# Reading a nanobody interface on an M15 peptidase

The surface this nanobody covers runs from a glycine-rich loop, across a loop bearing tyrosine, lysine and phenylalanine, to the strand at the end of the chain. It belongs to a peptidase M15 family protein from Cytophagales, and the sequence may be just one domain. All structures and binding outcomes here are computed, and none comes from an experiment.

Target: MKLTDNFFVSEVTCKCGCVLPDDIKANLKKVAKNLEVIRAEIGNKVLNINSGYRCLKHNTKVGGAKASKHMQGIATDIRCKTITPIELAKIIERLMDAGKISKGGIGVYKTFVHYDIRGYKVKF

Starting nanobody: QVQLQESGGGLVQAGGSLRLSCAVSGSGVSIERTDWYRQAPGKQRELVASLNFQGWTYYADSVKGRFTITRDNAKNTVYLQMNSLKPEDTAVYYCHARLHDRRLPNGGYEYWGQGTQVTVSS

Folding the sequences together gives this model.
Amino acid sequence: MKLTDNFFVSEVTCKCGCVLPDDIKANLKKVAKNLEVIRAEIGNKVLNINSGYRCLKHNTKVGGAKASKHMQGIATDIRCKTITPIELAKIIERLMDAGKISKGGIGVYKTFVHYDIRGYKVKF
Amino acid sequence: QVQLQESGGGLVQAGGSLRLSCAVSGSGVSIERTDWYRQAPGKQRELVASLNFQGWTYYADSVKGRFTITRDNAKNTVYLQMNSLKPEDTAVYYCHARLHDRRLPNGGYEYWGQGTQVTVSS
């Protein structure tokens, strides 16, 4: 089932396999619309999603903080094979500063970037 | 196995300073980010400061200008320097870290320390 043109529900569900609540799915659709803009900016290269929604049980299992934006379904961890995480984060920041994607968190990691739509810019 | 051990807590008078340490032990991992959280009695655990592997920092508004997070990569240790302490800073402080593990290149676990008590008397 498609969430948006290039992103499927299966890519953003909790890794524990639990049911995806309807309100979380609605949030994930908003995130995916922003991912479509990011994808277009990088020349329609594949954006791989490492993590989307995390239920409480799975978030606890992986050591995540209780306030994790993944539990609200407003965050994804993404990567692109041909773009470093640092460069992908710079692209996301540029799009956010230009108002082309929703304001939120940009977290840089060695192999991926966290992007969320919390409503205000924060880098980590 | 990975362990995070906080130290440096204690009792201090308002206006004083403490330095918390979080030592990360474990083979085959490197620190991608470290966070300090705190939890006062009856309250939710809140993020206080973060430092990532690129040197990006975050501070909660309540501690900006008073707290500084730093890292010593040679010792695999992260510090929280807490200056101008106030009674409202009284809490258990927790180290939280995301580690890069080459065996888990697209994912990983985040780890919590046991916590260290900071008590600021008026």

Numbering is sequential along each chain, with no antibody scheme. Substitutions are always in the binder. Each mutant is built on, and compared with, the best design so far, called the reference.

## 1. R33→S and R98→L

This pair is expected to hurt badly. In the starting binder, R33 in CDR1 lies against target Y109 and F124, and R98 in CDR3 against target Y109 and F112. The mutant cannot be placed reliably on the target. Arginine's long, flat-tipped side chain may suit these rings in a way the shorter replacements do not.

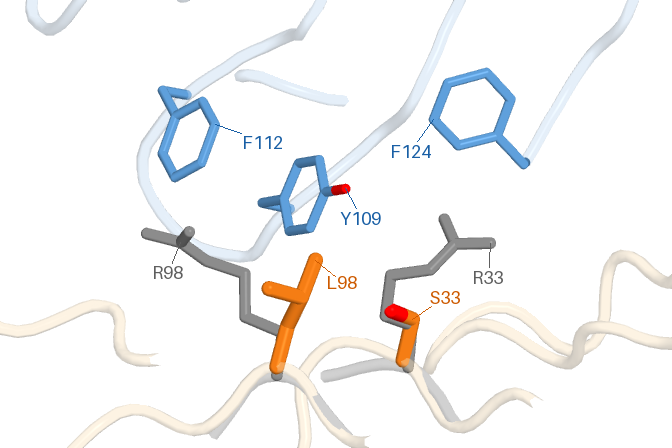
R33→S and R98→L, overlaid on the earlier pose, near target Y109, F112 and F124, with old side chains gray, new ones orange and target residues blue. Each close-up shows one of several predicted models, with close polar atoms joined by dashes; the text counts only contacts that most of the models share.

## 2. N52→T and N106→D

The mutant is predicted to bind much worse. Binder N52, in CDR2, rests on target F124 and hydrogen-bonds to its backbone, whereas threonine makes no lasting contact. In CDR3, N106 hydrogen-bonds to target R79 and, through its backbone, to target N50. Aspartate might seem a natural partner for R79, but it settles against target K15 instead.

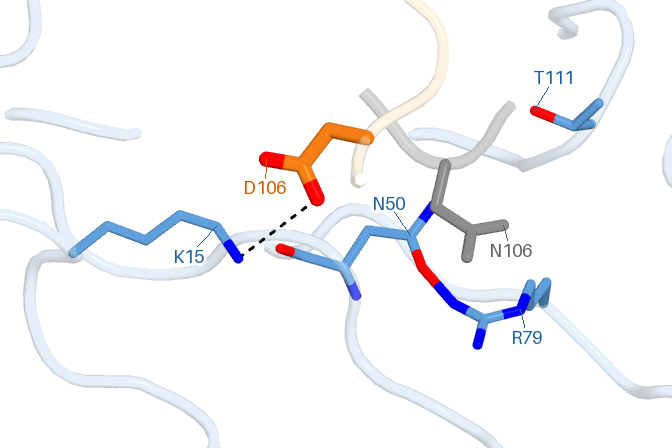
N106→D with target K15, N50, R79 and T111.

## 3. H100→Y and N106→Y

These CDR3 substitutions are predicted to be helpful, and the mutant becomes the reference. Binder Y100 leans on target K110, as the histidine did. Y106 gives up the hydrogen bond to target R79 but spreads across target N50, R79 and T111. That broader coverage is a plausible source of the gain, though Y100 may contribute too.

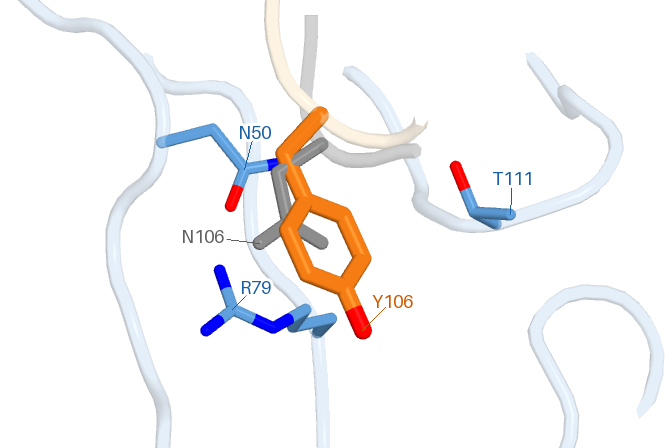
N106→Y with target N50, R79 and T111.

## 4. Q54→I and Y58→L

This CDR2 mutant outperforms the reference in silico and replaces it, keeping Y100 and Y106. Binder Y58 only grazes target V122, while leucine sits against it, a natural aliphatic pairing. Position 54 goes the other way: glutamine rests on target I86, but isoleucine merely brushes I86 and V108. The contacts point toward L58, without separating the two effects.

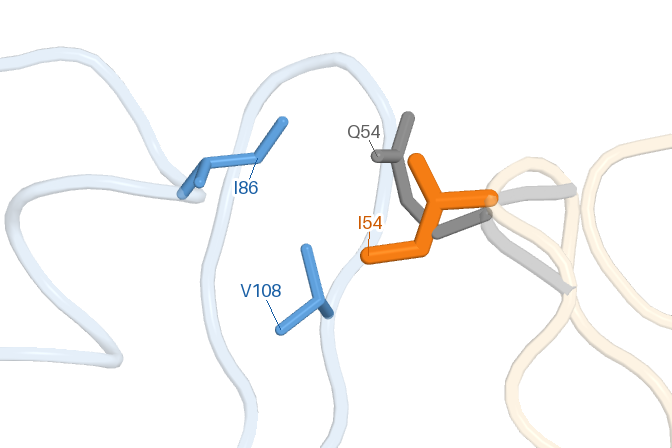
Q54→I with target I86 and V108.

## 5. R33→F and R98→W

Aromatics at these positions are predicted to be very harmful, and no dependable pose emerges. In the reference, binder R33 both touches and hydrogen-bonds to target Y109, while R98 contacts target Y109 and F112. Bulk alone apparently cannot stand in for this pair, whose flexibility or polar tips may matter.

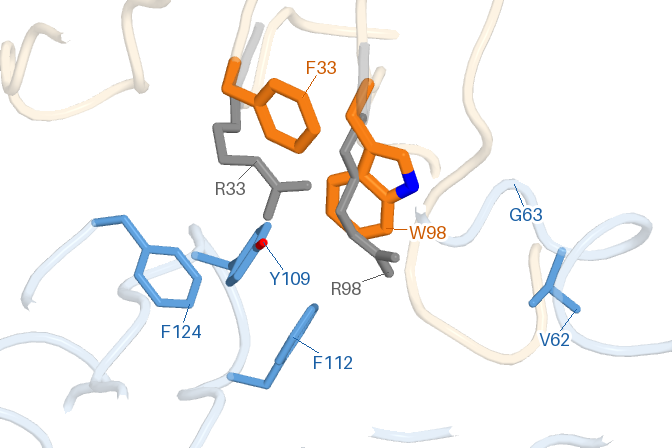
R33→F and R98→W near target Y109, F112 and F124.

## 6. S30→Y and E32→K

The prediction for this CDR1 pair is far worse binding. Binder S30 hydrogen-bonds to target K110, and E32 lies along target Y109 and K110 while bonding to the lysine's backbone. The mutant's placement is uncertain. Crowding a small polar site and reversing a charge beside a lysine are both plausible causes.

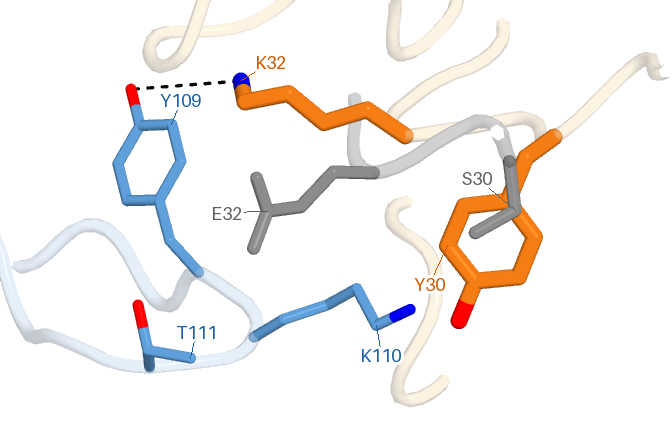
S30→Y and E32→K near target Y109, K110 and T111.

## 7. F53→R and I54→V

This mutant underperforms by a wide margin in silico. Binder F53 covers target V108, Y109 and K110, whereas arginine only skims K110 and valine at 54 finds no stable partner. Binder S30 also loses its bond to K110, and binder R98 ends up near the like-charged target R54. Replacing a nonpolar ring with a positive charge probably unsettles this patch.

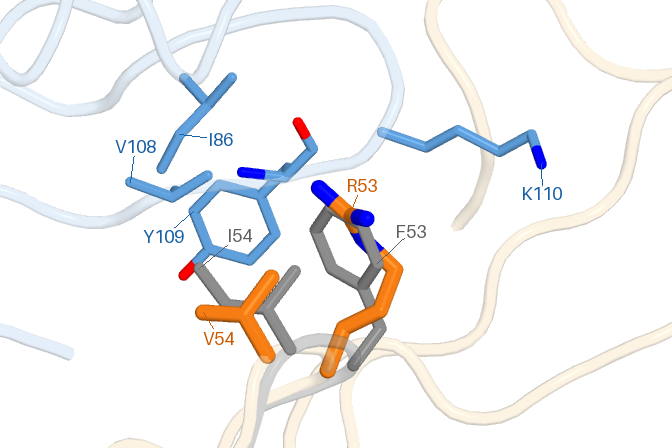
F53→R and I54→V with target I86, V108, Y109 and K110.

## 8. R98→T and Y106→H

Together these are expected to hurt. Threonine at 98 keeps target Y109 but no longer reaches target F112. Histidine at 106 keeps target R79 but lets go of N50 and T111. A new salt bridge between binder E110 and target R54 does not appear to make up for the smaller side chains.

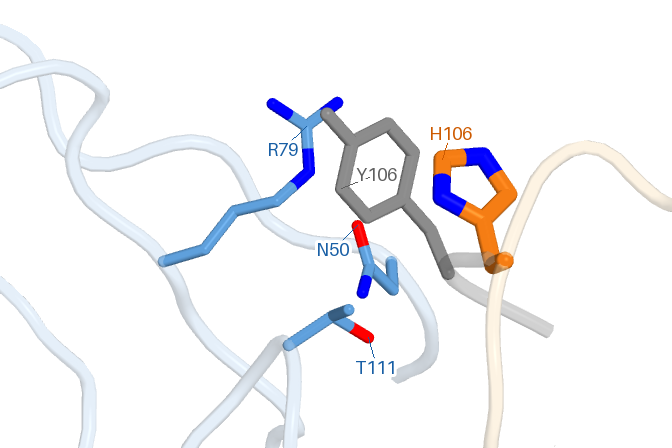
Y106→H with target N50, R79 and T111.

## 9. W56→Y and E110→Y

Predicted binding gets worse. In CDR2, W56 spans target V108, K123 and F124, and the smaller tyrosine misses V108. In CDR3, the new Y110 preserves the backbone pairing with target V62 and adds a hydrogen bond to target Y109. However, binder R33 loses its own bond to that tyrosine, and binder Y106 its bond to target N50. An added hydrogen bond need not be a net gain.

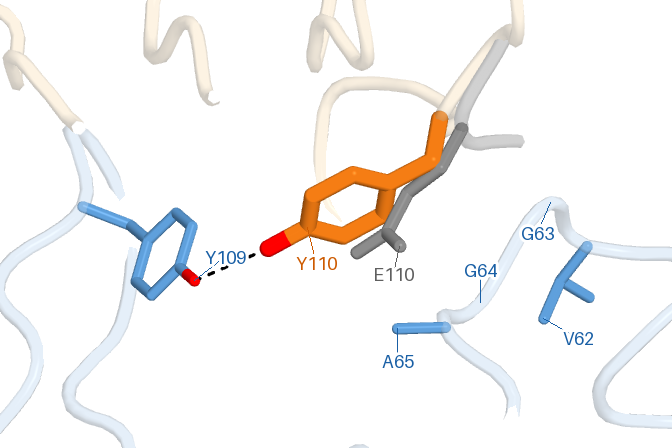
E110→Y with target V62, G63 and Y109.

## 10. Y100→F and Y106→K

The mutant underperforms in silico. Phenylalanine at 100 retains target K110 and also reaches T111. Lysine at 106 abandons target N50, R79 and T111 for a faint touch on K15. The lysine looks the likelier culprit, since it gives up that coverage and brings positive charge to a basic area.

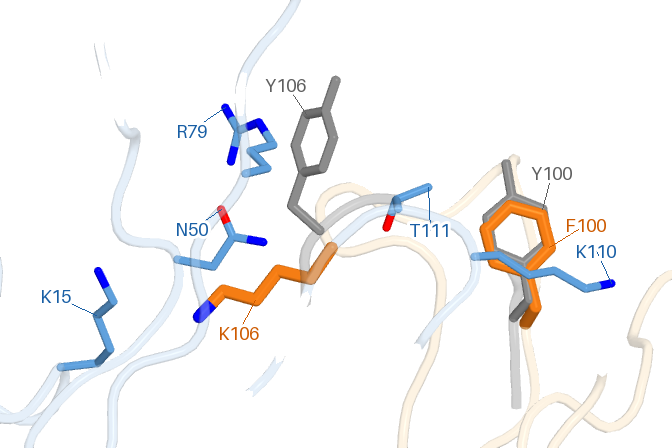
Y100→F and Y106→K with target K15, N50, R79, K110 and T111.

## 11. Y100→E and G108→I

These CDR3 substitutions are predicted to be strongly harmful. Glutamate could in principle pair with target K110, yet it holds no consistent contact where the tyrosine lay. Binder G108 only brushes target V62, and isoleucine there reaches target F112. Meanwhile binder H96 and Y106 lose their hydrogen bonds to target G63 and N50, suggesting that the loop sits differently.

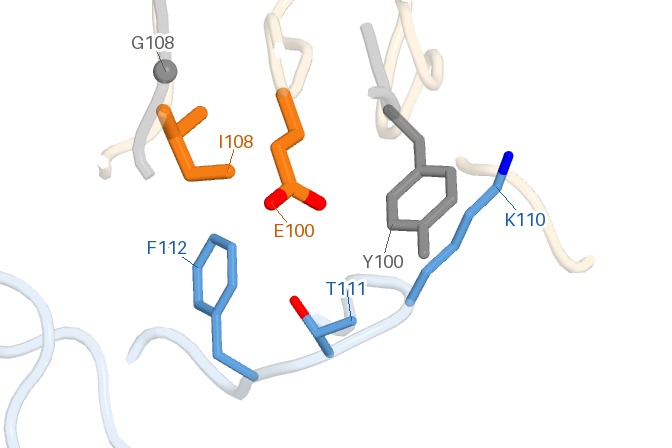
Y100→E and G108→I with target K110, T111 and F112.

## 12. W56→N and Y106→G

Binding is predicted to be far worse. Asparagine at 56 keeps only a trace of contact with target F124 and none with V108 or K123. Glycine at 106 scarcely meets target N50. Both substitutions remove a broad ring, so lost packing is the simplest reading.

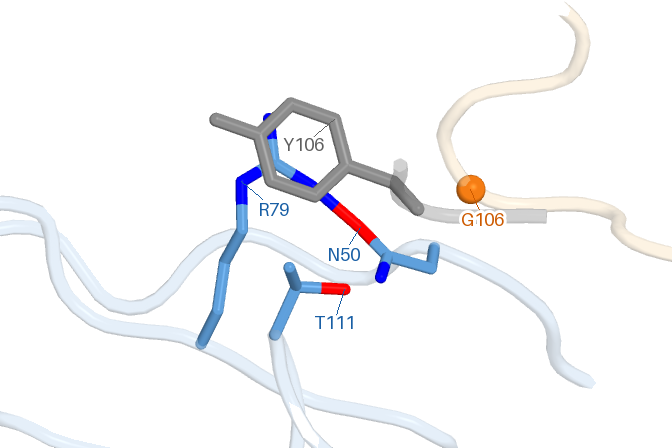
Y106→G with target N50, R79 and T111.

## 13. R33→L and F53→M

This pair is expected to hurt. Methionine at 53 still meets target V108, Y109 and K110, and leucine at 33 still meets target Y109. Leucine cannot supply arginine's hydrogen bond, though, and binder S30 and Y106 lose theirs to target K110 and N50. Similar packing may not be enough without those polar links.

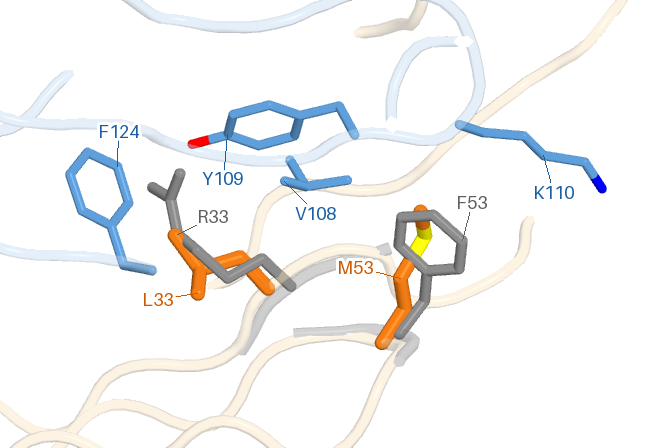
R33→L and F53→M with target V108, Y109, K110 and F124.

## 14. Y106→H and Y109→K

In silico, this CDR3 mutant underperforms the reference. Here histidine at 106 hydrogen-bonds to both the side chain and backbone of target N50, but leaves R79 and T111. The binder's Y109 rests on target K61 and V62 in a helix, which lysine hardly reaches. The new bonds seem not to repay the lost aromatic packing.

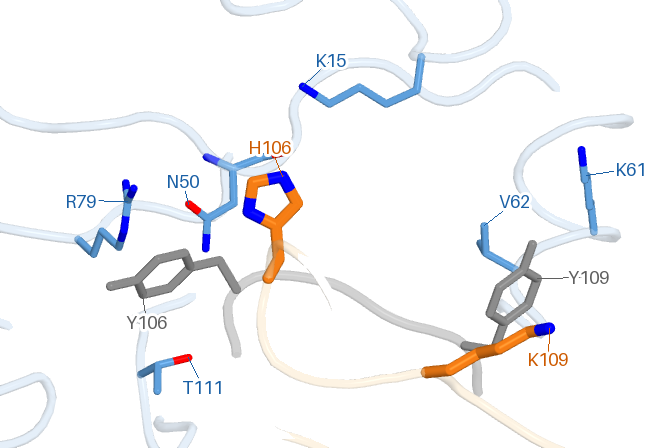
Y106→H and Y109→K with target N50, K61, V62, R79 and T111.

## 15. S30→R and Y100→K

The mutant is predicted to bind much worse. Arginine at 30 swaps a hydrogen bond to target K110 for a like charge beside it. Lysine at 100 makes only glancing contact with target K110 and T111, and binder Y106 comes away from target N50. Repulsion around K110 is a likely explanation.

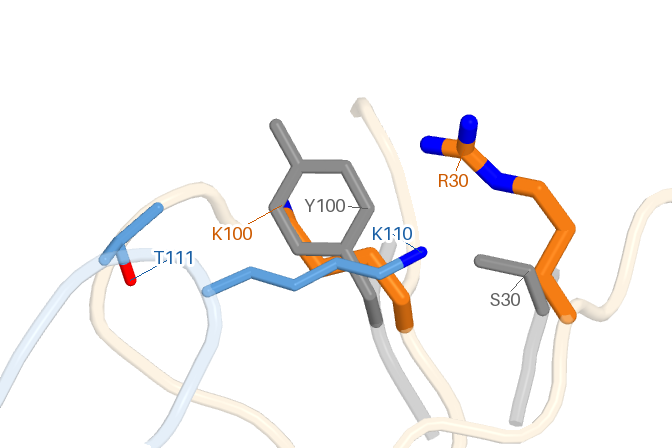
S30→R and Y100→K with target K110 and T111.

## 16. Y106→G and E110→N

These substitutions are predicted to be harmful. Asparagine at 110 still touches target G63 and bonds to the backbone of V62, although the backbone-to-backbone pairing is gone. Glycine at 106 retains just a light touch on target T111. The missing ring is the more conspicuous loss, but either substitution could contribute.

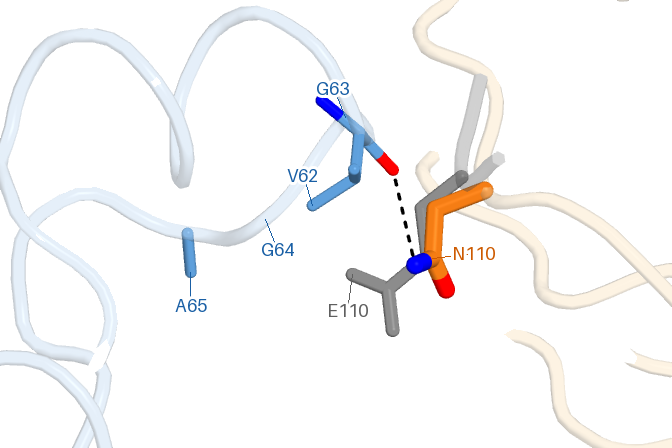
E110→N with target V62, G63, G64 and A65.

## 17. P105→Y and Y106→E

Changing these CDR3 neighbors is expected to hurt. Binder P105 bonds through its backbone to target T111, while tyrosine there bonds to target R79 instead. Glutamate at 106 only grazes target N50 and F112. Like the earlier aspartate, it fails to pair with R79 despite its opposite charge.

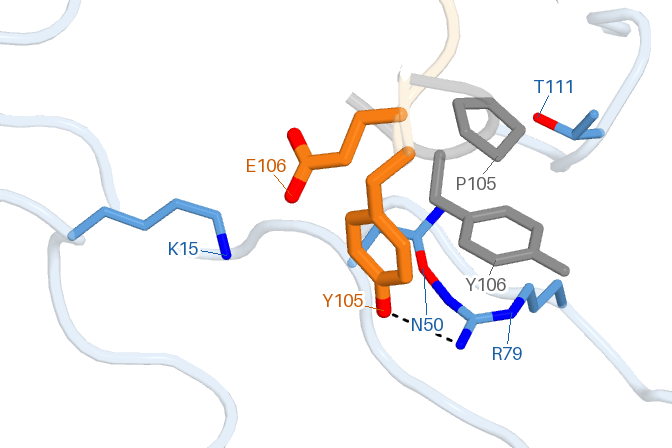
P105→Y and Y106→E with target N50, R79 and T111.

## 18. E32→Y and P105→I

The mutant underperforms heavily in silico. Tyrosine at 32 keeps target Y109 but loses K110. Isoleucine at 105 trades the bond to target T111 for contact with target V62 and F112. The whole binder shifts, and its Y37 parts from target A65 and its H96 from G63. The original polar links may help hold it in register.

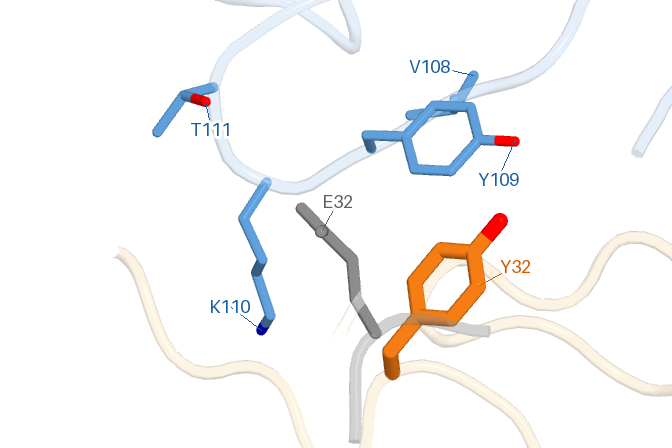
E32→Y with target V108, Y109, K110 and T111.

## The final design

The best design is mutant 4, carrying Q54→I, Y58→L, H100→Y and N106→Y. It is predicted to bind far better than the starting nanobody, and its interface is modelled with confidence.

Final nanobody: QVQLQESGGGLVQAGGSLRLSCAVSGSGVSIERTDWYRQAPGKQRELVASLNFIGWTLYADSVKGRFTITRDNAKNTVYLQMNSLKPEDTAVYYCHARLYDRRLPYGGYEYWGQGTQVTVSS

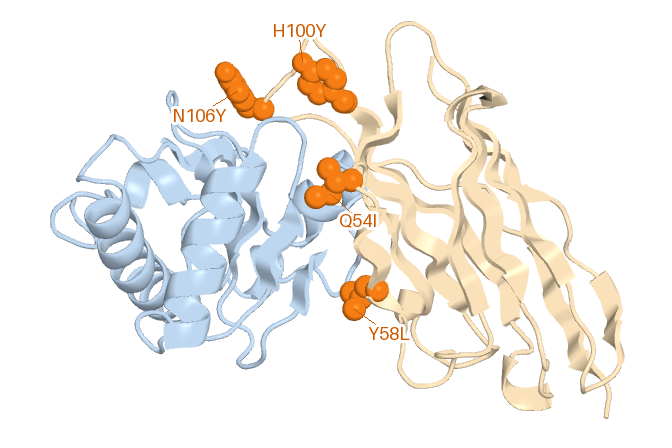
The final complex, with the target pale blue, the binder pale orange and the side chains that differ from the start as orange spheres.

## What this target wants

Substitutions always came in pairs, so preferences at single positions are inferences.

At the center, around target Y109 and K110, the predictions favor a mix of polar links and rings. Binder S30 and E32 hydrogen-bond to K110, while F53 and Y100 lie against it. Binder R33 and R98 flank target Y109, and every mutant that replaces either one fares worse.

Along the target's final strand, they favor a large aromatic at binder 56, leucine at 58 against target V122, and N52 bonding to the backbone of target F124. The role of binder I54 is unclear. Across target N50, R79 and T111, they favor tyrosine at binder 106, with P105 beside it.

The stretch from target K61 to A65 is held largely through its backbone, by binder H96, E110 and framework W112. Binder Y109 and framework Y37 add aromatic packing there.

The predictions argue against adding positive charge near target K110, shrinking the rings at binder 56 and 106, and introducing an acid merely because a lysine or arginine is nearby.